Substitutions in a minibinder against a papain-like cysteine peptidase

The target was a papain-like cysteine peptidase from Methylomagnum ishizawai, or possibly one domain of it.

Target sequence: MLYSRELCILSVGTSCQAEWQAHKNIELIAGITGIEHLTKRGTYLDYIITQPGCVIEWLREGGPAIPPLEELYIHGGRPRWDRYGFHFWHDFPRQEGSLEMIRENYENFISKRAHVRKNFDLAGRAKKLIVLWSNLQNNIHNGYIPEVCLDPVDYGVLMALKQEVARFFDRDIEFVVTTRPDRIVNPPAADDGLVIFEPDTSSWEGSDSQWTALFKRLLGAG

Starting minibinder: DDDEDDFEDDIQDALYELEYYFDIQFDFDPDEYTLEDAEETQEKIVENLLKRAKRRGYSDEKIDEMLEELFEFFAELLEEFLRFKKKRR

The two are predicted to dock like this:
């Protein structure tokens, strides 16, 4: 997330690109807003792979928690929290996954989860909260994460996610969906919170120009 | 807030960003990700950490401590990455 008392930009899924692009644009965002104390912080849903329906359930059950060791399994070679289908793709050493690897690294893993939980809870304290959801990332379709689906997501599920995030933080939020035409089902005819990108498969990071244009629109002339 | 918790939080955020960036590069063909790319990545993370430290008003001594931890961790990650590339060949 990007965080200050004036502004927070939080990612709630589905993967890494939205958080990464927010971080890349920190100087642009600080310049447009005049916020000198804007900082980069990792949060609970950053750099993990999730499904929006599972995030909804997770928020309803209290949100950020320490995953119990007995609920962690290897899936697609990497640790997954079976309760919510959260894939902790980057929280463990890059080795062939095993239950022993999870056990050996569990203390470090829960220390990381406690840190990013603290940062996630902080997001609700900002005067303005912009919440991003994105399924634009393409490197996962290369077979590295076979269960992480780039299948179309129903817009109604994303609106339910918006409601749960707003309820969790007990406040109004600005909710922004970035997606492709082939990755969204039942989109509304018009919604300022729905942003359709032209496909860009050049890197996992996505289209720098389209993300920059988005942040200018969200934070610029109002 | 300029207490010890803020200092530890800033270091942990930078270390996690560095670790995360290396892990993502393992999802690409490692032969295409070079040592020069890794050094450029580290330089960007260091630049952003220094900007944060300046905004928070950290002393030169605290900044030097943050950089030392980051460079030590970068060296560990780079060694692991080069080992992983050798195993693929």
């Amino acid at each position: 997330m990007l965080y200050s008392r004036e502004l927070c930009i939080l990612s709630v899924g589905t993967s890494c690109q939205a958080e990464w692009q927010a971080h890349k644009n920190i100087e642009l965002i600080a310049g447009i807003t005049g916020i000198e104390h804007l900082t980069k912080r990792g949060t609970y849903l950053d750099y993990i792979i999730t499904q929006p329906g599972c995030v909804i359930e997770w928020l309803r059950e209290g949100g950020p928690a320490i995953p119990p060791l007995e609920e962690l399994y290897i899936h697609g070679g990497r640790p997954r929290w079976d309760r919510y289908g959260f894939h902790f793709w980057h929280d463990f050493p890059r080795q062939e996954g095993s239950l022993e690897m999870i056990r050996e690294n569990y203390e470090n893993f829960i220390s990381k989860r406690a840190h990013v939980r603290k940062n996630f809870d902080l997001a609700g304290r900002a005067k303005k909260l912009i919440v991003l959801w994105s399924n634009l990332q393409n490197n996962i379709h290369n077979g590295y994460i076979p269960e992480v689906c780039l299948d179309p997501v129903d817009y109604g599920v994303l609106m339910a996610l918006k409601q749960e995030v707003a309820r969790f933080f007990d406040r109004d939020i600005e909710f922004v969906v970035t997606t492709r035409p082939d990755r969204i089902v039942n989109p509304p005819a018009a919604d300022d919170g729905l942003v359709i990108f032209e496909p860009d498969t050049s890197s996992w990071e996505g289209s720098d120009s389209q993300w920059t244009a988005l942040f200018k629109r969200l934070l610029g002339a109002g | 807030d300029d207490d010890e918790d803020d200092f530890e939080d800033d270091i942990q955020d930078a270390l996690y960003e560095l670790e995360y960036y290396f892990d993502i590069q393992f999802d690409f063909d490692p032969d295409e990700y070079t040592l020069e790319d890794a050094e450029e990545t580290q330089e960007k993370i260091v630049e952003n950490l220094l900007k944060r430290a300046k905004r928070r008003g950290y002393s030169d001594e605290k900044i030097d401590e943050m950089l030392e931890e980051l460079f030590e961790f970068f060296a560990e990650l780079l060694e692991e990455f080069l080992r992983f590339k050798k195993k693929r060949r």

All structures and binding outcomes described here were computed by a prediction model, not measured.

Trial 1 changed tyrosine 21 to glutamine and isoleucine 24 to valine in the binder's first helix. Both had touched target Trp204, with Tyr21 also against Trp20 and Ile24 against His90. The pair was predicted to strengthen binding and became the template, the design on which further trials were built. Gln21 kept the Trp20 contact, while Val24 added target Trp20 and Tyr47 to its partners. Smaller side chains may have let the helix settle among these rings.

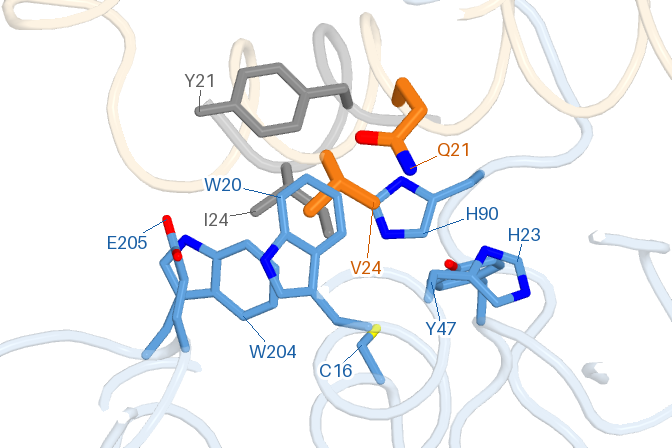
Isoleucine 24 to valine and tyrosine 21 to glutamine near target Trp20, Tyr47, His90 and Trp204, with old side chains gray, new ones orange and target residues blue. Dashes in these pictures mark polar contacts in a single prediction; the discussion ignores those that don't recur across predictions.

Trial 2 changed aspartate 13 to asparagine and glutamine 21 back to tyrosine. Asp13 had hydrogen-bonded to target His115 and Asn119, and Gln21 had rested on Trp20. The predicted loss was large, and the binder could not be placed reliably. Since the starting design had accommodated Tyr21, the missing charge at 13 was the likelier cause.

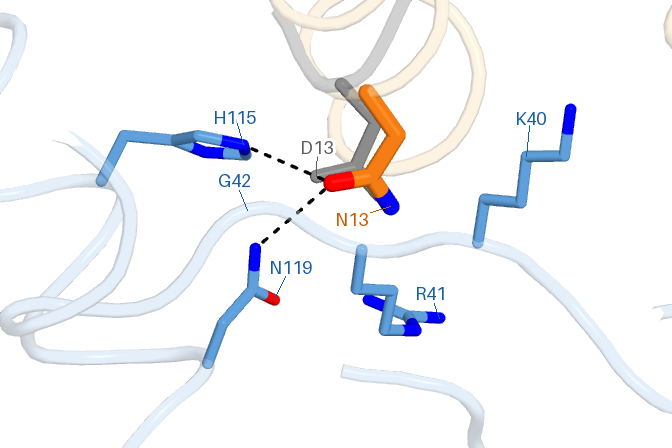
Aspartate 13 to asparagine near target Arg41, His115 and Asn119.

Trial 3 changed aspartate 13 to serine and phenylalanine 28 to valine, whose ring had lain against target Asn139 and Trp204. The design came out behind in the prediction. The binder adopted another pose, with Ser13 hydrogen-bonded to target His90 and Val28 lacking a lasting partner. Shortening both side chains probably removed two anchors.

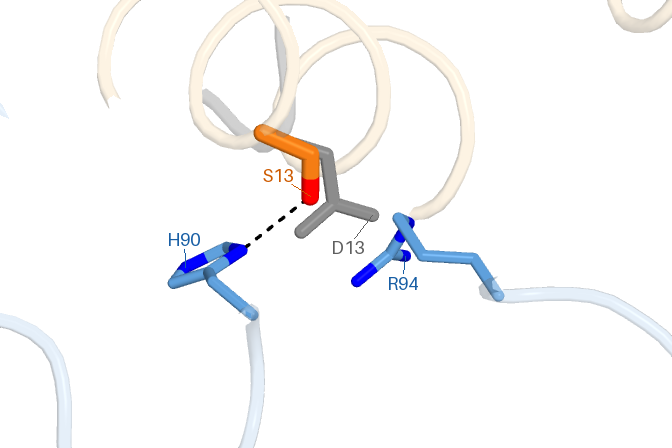
Aspartate 13 to serine near target His90 and Arg94, with the old binder laid onto the new pose.

Trial 4 changed glutamine 12 to arginine and, in the second helix, asparagine 48 to tyrosine. Gln12 had touched target His115, and Asn48 had grazed Lys40. Predicted binding was essentially unchanged, so the template was kept. Arg12 added hydrogen bonds to target Ser111 and Tyr48 bonded to the Lys40 backbone, but binder Arg52 lost its bond to that backbone, perhaps offsetting the additions.

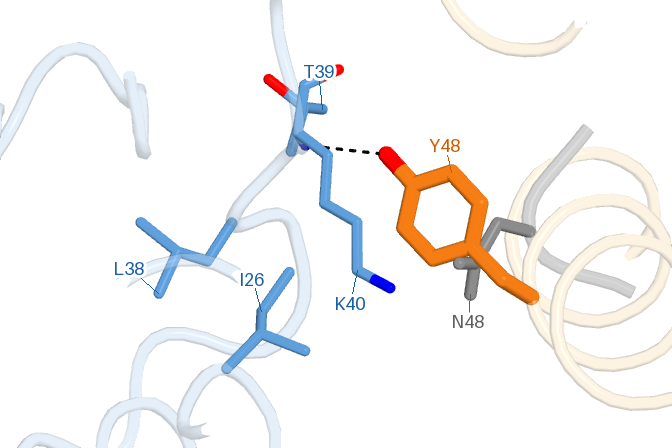
Asparagine 48 to tyrosine near target Thr39 and Lys40.

Trial 5 changed tyrosine 16 to glutamate and phenylalanine 28 to isoleucine. Tyr16 had no persistent partner, whereas Phe28 had touched target Asn139 and Trp204. This variant was predicted to bind worse. Glu16 reached target Lys112 and His115, but Ile28 retained only Trp204, suggesting that a branched side chain covered this surface less well than a ring.

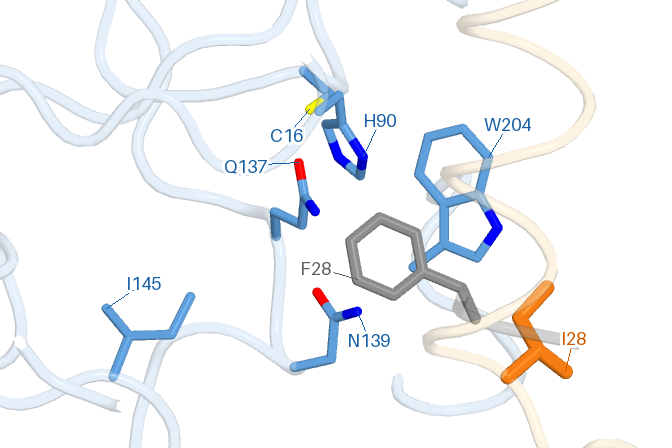
Phenylalanine 28 to isoleucine near target His90, Asn139 and Trp204.

Trial 6 changed aspartate 23 to threonine and arginine 52 to leucine. Asp23 had hydrogen-bonded to target His90 and formed a salt bridge with Arg94. Arg52 had touched Thr39 and the Lys40 backbone, close to the positive Arg41. The result was a predicted gain, and both substitutions entered the template. Thr23 and Glu80, on the binder's third helix, now lay against target Arg94, while Leu52 only brushed Thr39. Relief of repulsion from Arg41 may have outweighed the lost polar bonds, although neither substitution was tested alone.

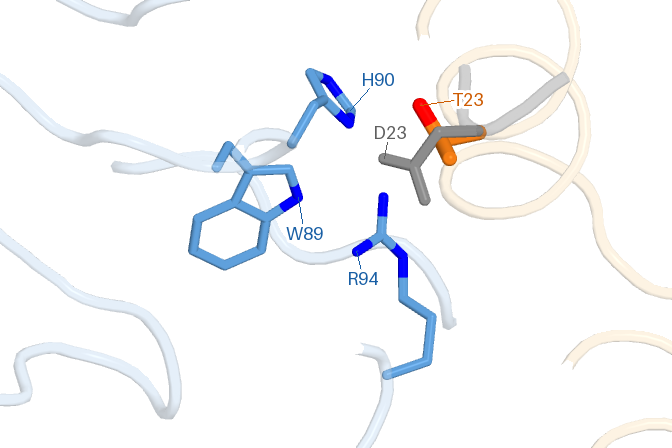
Aspartate 23 to threonine near target Trp89, His90 and Arg94.

Trial 7 changed tyrosine 20 to tryptophan and phenylalanine 28 to leucine. Tyr20 had touched target Cys16, Trp20 and Tyr47 and hydrogen-bonded to the Cys16 backbone. In this template Phe28 sat against Cys16, His90 and Trp204. The substitutions were predicted to weaken binding. The new tryptophan kept only Tyr47 and Leu28 only Trp204, so both seemed to fit the surface around Cys16 less well.

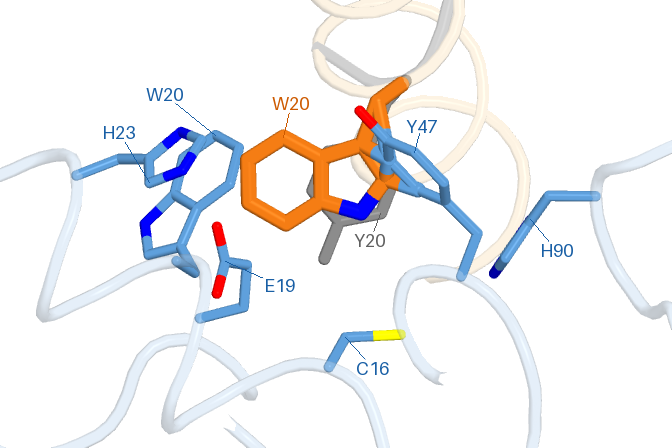
Tyrosine 20 to tryptophan near target Cys16, Trp20 and Tyr47.

Trial 8 changed aspartate 13 to glutamine and, in the second helix, arginine 55 to lysine. Asp13 had lain against target Arg41 while bonding to His115 and Asn119, and Arg55 had skimmed the loop around His37. The variant fell behind the template in the prediction. Gln13 stayed beside Arg41 but lost both hydrogen bonds, and a new bond from Lys55 to the target Glu36 backbone apparently did not compensate.

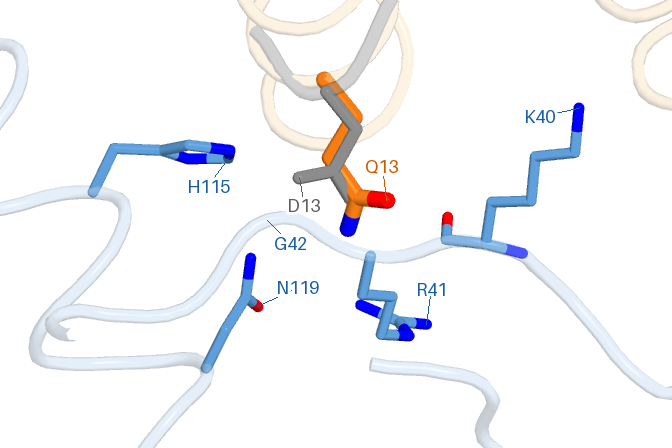
Aspartate 13 to glutamine near target Arg41, His115 and Asn119.

Trial 9 changed tyrosine 20 to lysine and phenylalanine 28 to arginine, replacing the two rings that touched target Cys16. Predicted binding weakened. Lys20 formed a salt bridge with target Asp91 but sat near the like-charged Lys112, and Arg28 touched only Trp204. Repulsion and reduced packing could both have contributed.

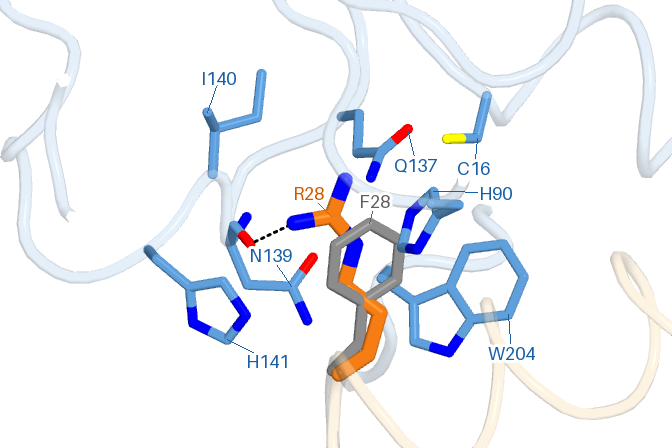
Phenylalanine 28 to arginine near target Cys16, His90 and Trp204.

Trial 10 changed aspartate 27 to glycine and lysine 51 to arginine. Asp27 had formed salt bridges with target Arg78 and Arg94 and a hydrogen bond with His90, while Lys51 had grazed target Glu27. A predicted loss followed. Arg51 paired with Glu27, but Gly27 made only slight contact with Arg94. One new salt bridge probably could not replace the aspartate's network, and glycine also tends to destabilize helices.

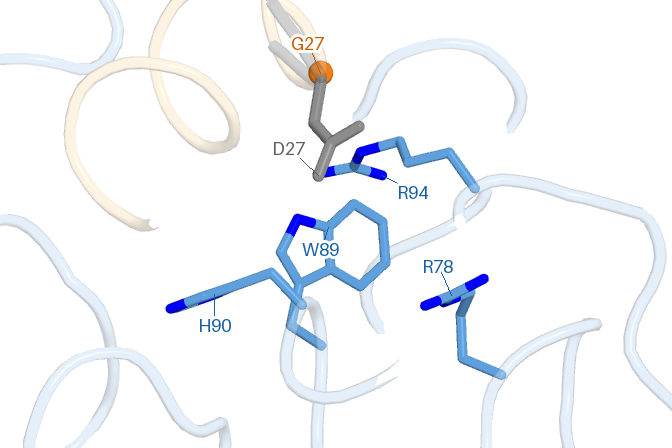
Aspartate 27 to glycine near target Arg78, His90 and Arg94.

Trial 11 changed glutamate 19 to isoleucine and tyrosine 20 to glutamate. Binder Glu19 had formed a salt bridge with target Lys112, and Tyr20 had touched Cys16, Trp20 and Tyr47. The design was predicted to bind worse. Ile19 found no regular partner, and Glu20 took over Lys112 while keeping only Tyr47 from the earlier contacts. The salt bridge had thus merely moved, apparently at the cost of the ring's packing.

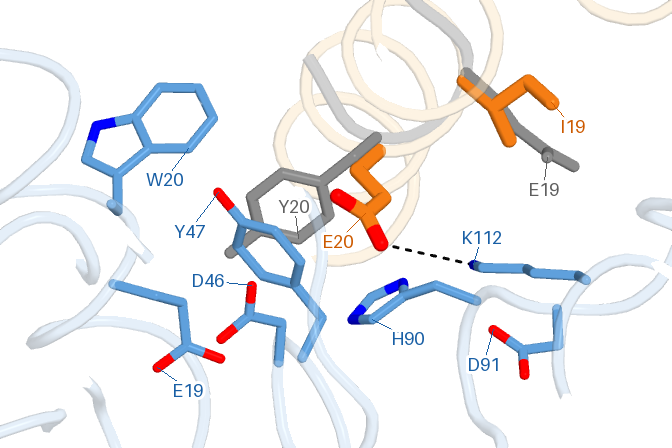
Tyrosine 20 to glutamate and glutamate 19 to isoleucine near target Tyr47, Asp91 and Lys112.

Trial 12 changed aspartate 13 to serine and, in the third helix, arginine 88 to asparagine. Asp13 had engaged target Arg41, His115 and Asn119, whereas Arg88 had no stable contact. The design came out far behind in the prediction. Ser13 scarcely reached those partners, and binder Asp9 lost its contact with His115. Because Asn88 also stayed clear of the target, position 13 probably accounted for the loss.

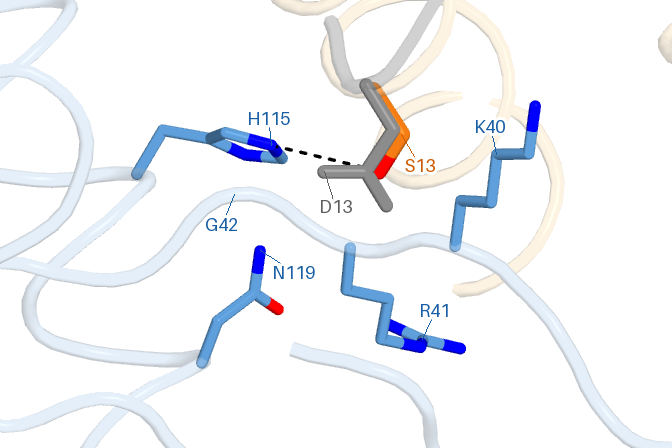
Aspartate 13 to serine near target Arg41, His115 and Asn119.

Trial 13 changed aspartate 13 to valine and aspartate 27 to methionine. These acids had faced target Arg41, His115 and Asn119, and Arg78, His90 and Arg94, respectively. Binding was predicted to weaken sharply, and no dependable pose emerged. Hydrophobic side chains presumably could not satisfy either basic, polar patch.

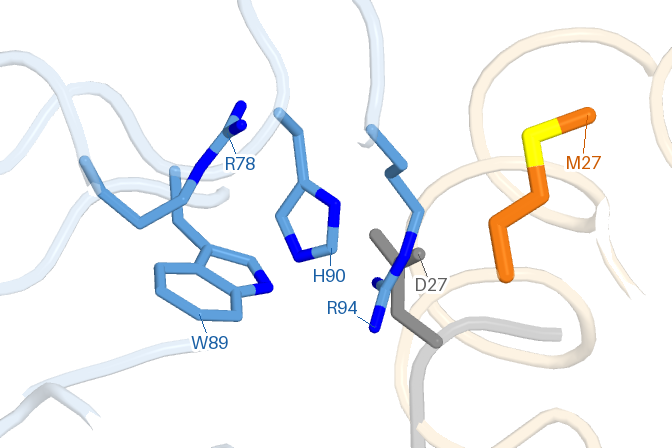
Aspartate 27 to methionine near target Arg78, His90 and Arg94.

Trial 14 changed glutamate 17 to alanine and asparagine 48 to leucine. Glu17 had hydrogen-bonded to target His23, and Asn48 had lightly touched Lys40. The pair produced a predicted loss. Leu48 rested against Lys40, but Ala17 had no consistent partner, suggesting that the added packing was worth less than the acid.

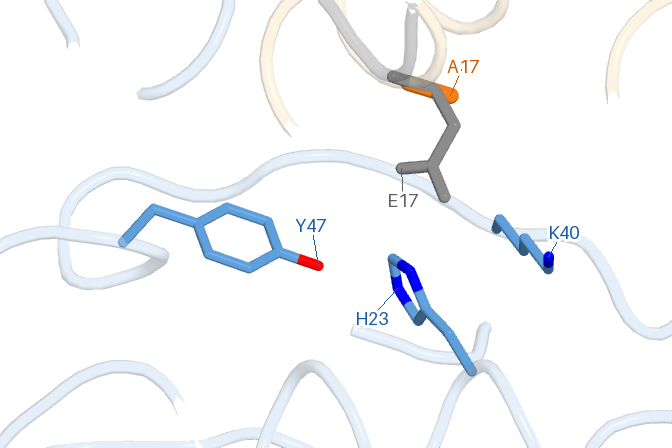
Glutamate 17 to alanine near target His23 and Lys40.

Trial 15 changed aspartate 13 to glutamine and arginine 55 to serine, again altering the residues facing target His115 and Asn119 and the His37 loop. This design was predicted to bind worse. Gln13 preserved both hydrogen bonds and added others to the backbone of target Lys40 and Gly42, while Ser55 grazed His37. Hydrogen bonds therefore did not explain the result, and the missing negative charge beside Arg41 may have mattered more.

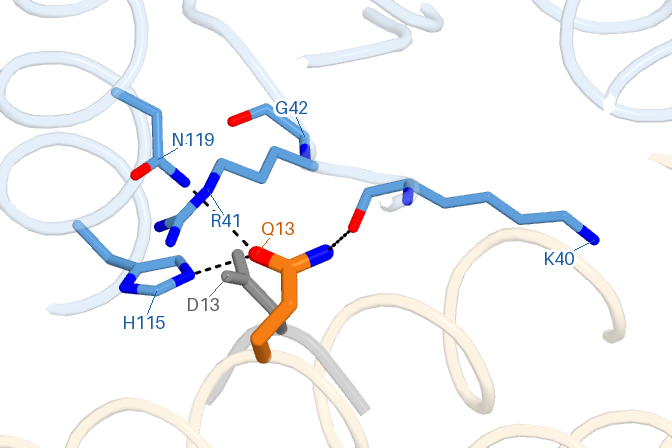
Aspartate 13 to glutamine near target Lys40, Gly42, His115 and Asn119.

Trial 16 changed glutamate 17 to proline and glutamine 21 to isoleucine. Glu17 had bonded to target His23, and Gln21 had touched Trp20. The predicted loss was severe, leaving the binder's placement uncertain. Proline cannot donate a backbone hydrogen bond and may have distorted the main binding helix, though Ile21 could also have contributed.

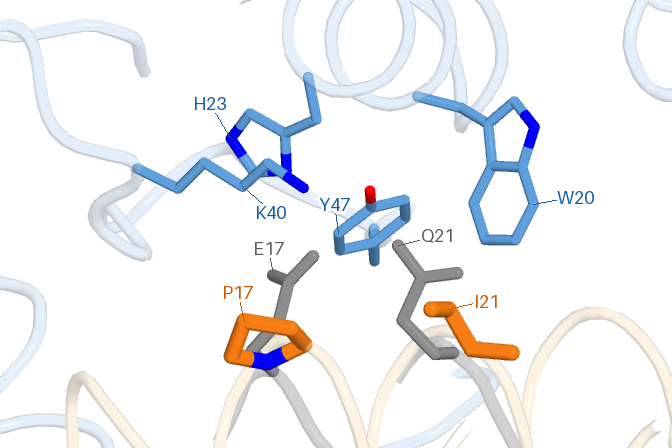
Glutamate 17 to proline and glutamine 21 to isoleucine near target Trp20, His23 and Lys40.

Trial 17 changed tyrosine 20 to aspartate and phenylalanine 28 to tyrosine. Tyr20 had touched target Cys16, Trp20 and Tyr47, and Phe28 had touched Cys16, His90 and Trp204. The design came out ahead in the prediction and became the template. Tyr28 kept the ring's contacts, reached target Gln137 and Asn139, and hydrogen-bonded to His90 and Gln137. Asp20 touched Tyr47 and formed a salt bridge with Lys112, despite lying near the acidic Asp91. Unlike in trial 11, binder Glu19 was retained. The added hydroxyl and the second acid at Lys112 were both plausible sources of the gain.

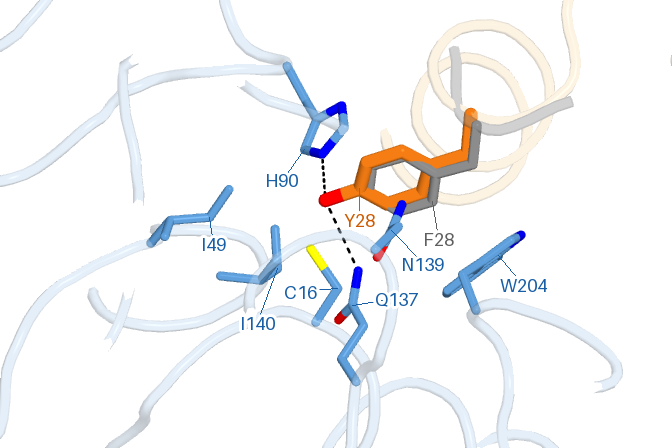
Phenylalanine 28 to tyrosine near target Cys16, His90, Gln137, Asn139 and Trp204.

Trial 18 changed glutamate 17 to aspartate and, in the third helix, methionine 66 to alanine. Glu17 had bonded to target His23 and touched Lys40, while Met66 had no sustained target contact. The prediction showed little difference, and the template stood. Asp17 exchanged the His23 bond for a salt bridge with Lys40, and Ala66 remained out of contact, suggesting that either acid suited position 17.

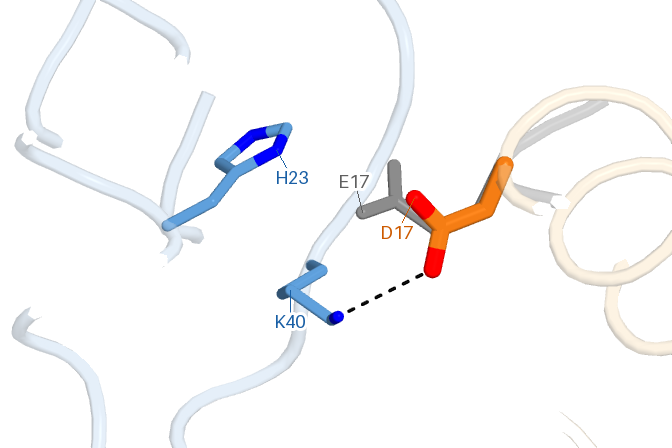
Glutamate 17 to aspartate near target His23 and Lys40.

The best design was that of trial 17, carrying Asp20, Gln21, Thr23, Val24, Tyr28 and Leu52. It was predicted to bind far better than the starting design, with a confidently modelled interface.

Final minibinder: DDDEDDFEDDIQDALYELEDQFTVQFDYDPDEYTLEDAEETQEKIVENLLKLAKRRGYSDEKIDEMLEELFEFFAELLEEFLRFKKKRR

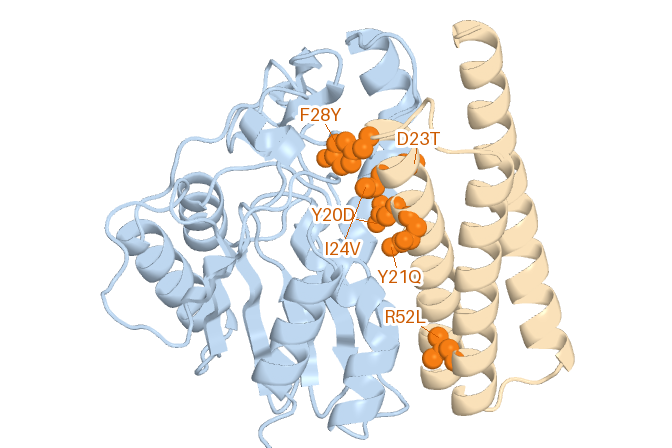
The final complex, with the target pale blue, the binder pale orange and side chains differing from the start as orange spheres.

Overall, the predictions favored an unbroken first helix presenting acids to the target's basic patches, although paired substitutions left individual effects inferred. The evidence was strongest for binder Asp13, facing target Arg41, His115 and Asn119, since every design with a neutral replacement was predicted to bind worse. Also favored were Asp27 against target Arg78 and Arg94, either acid at 17 near His23 and Lys40, and Glu19 with Asp20 at Lys112. The target's aromatic surface suited Gln21 beside Trp20, a compact Val24, and a ring at 28, with tyrosine there bonding to His90 and Gln137. Thr23 and a neutral residue at 52 were favored together, whereas extra contacts from 12 and 48 brought no predicted benefit. The predictions argued against removing the acids at 13, 17 or 27, placing tryptophan or lysine at 20, using aliphatic residues or arginine at 28, and introducing proline or glycine into the binding helix.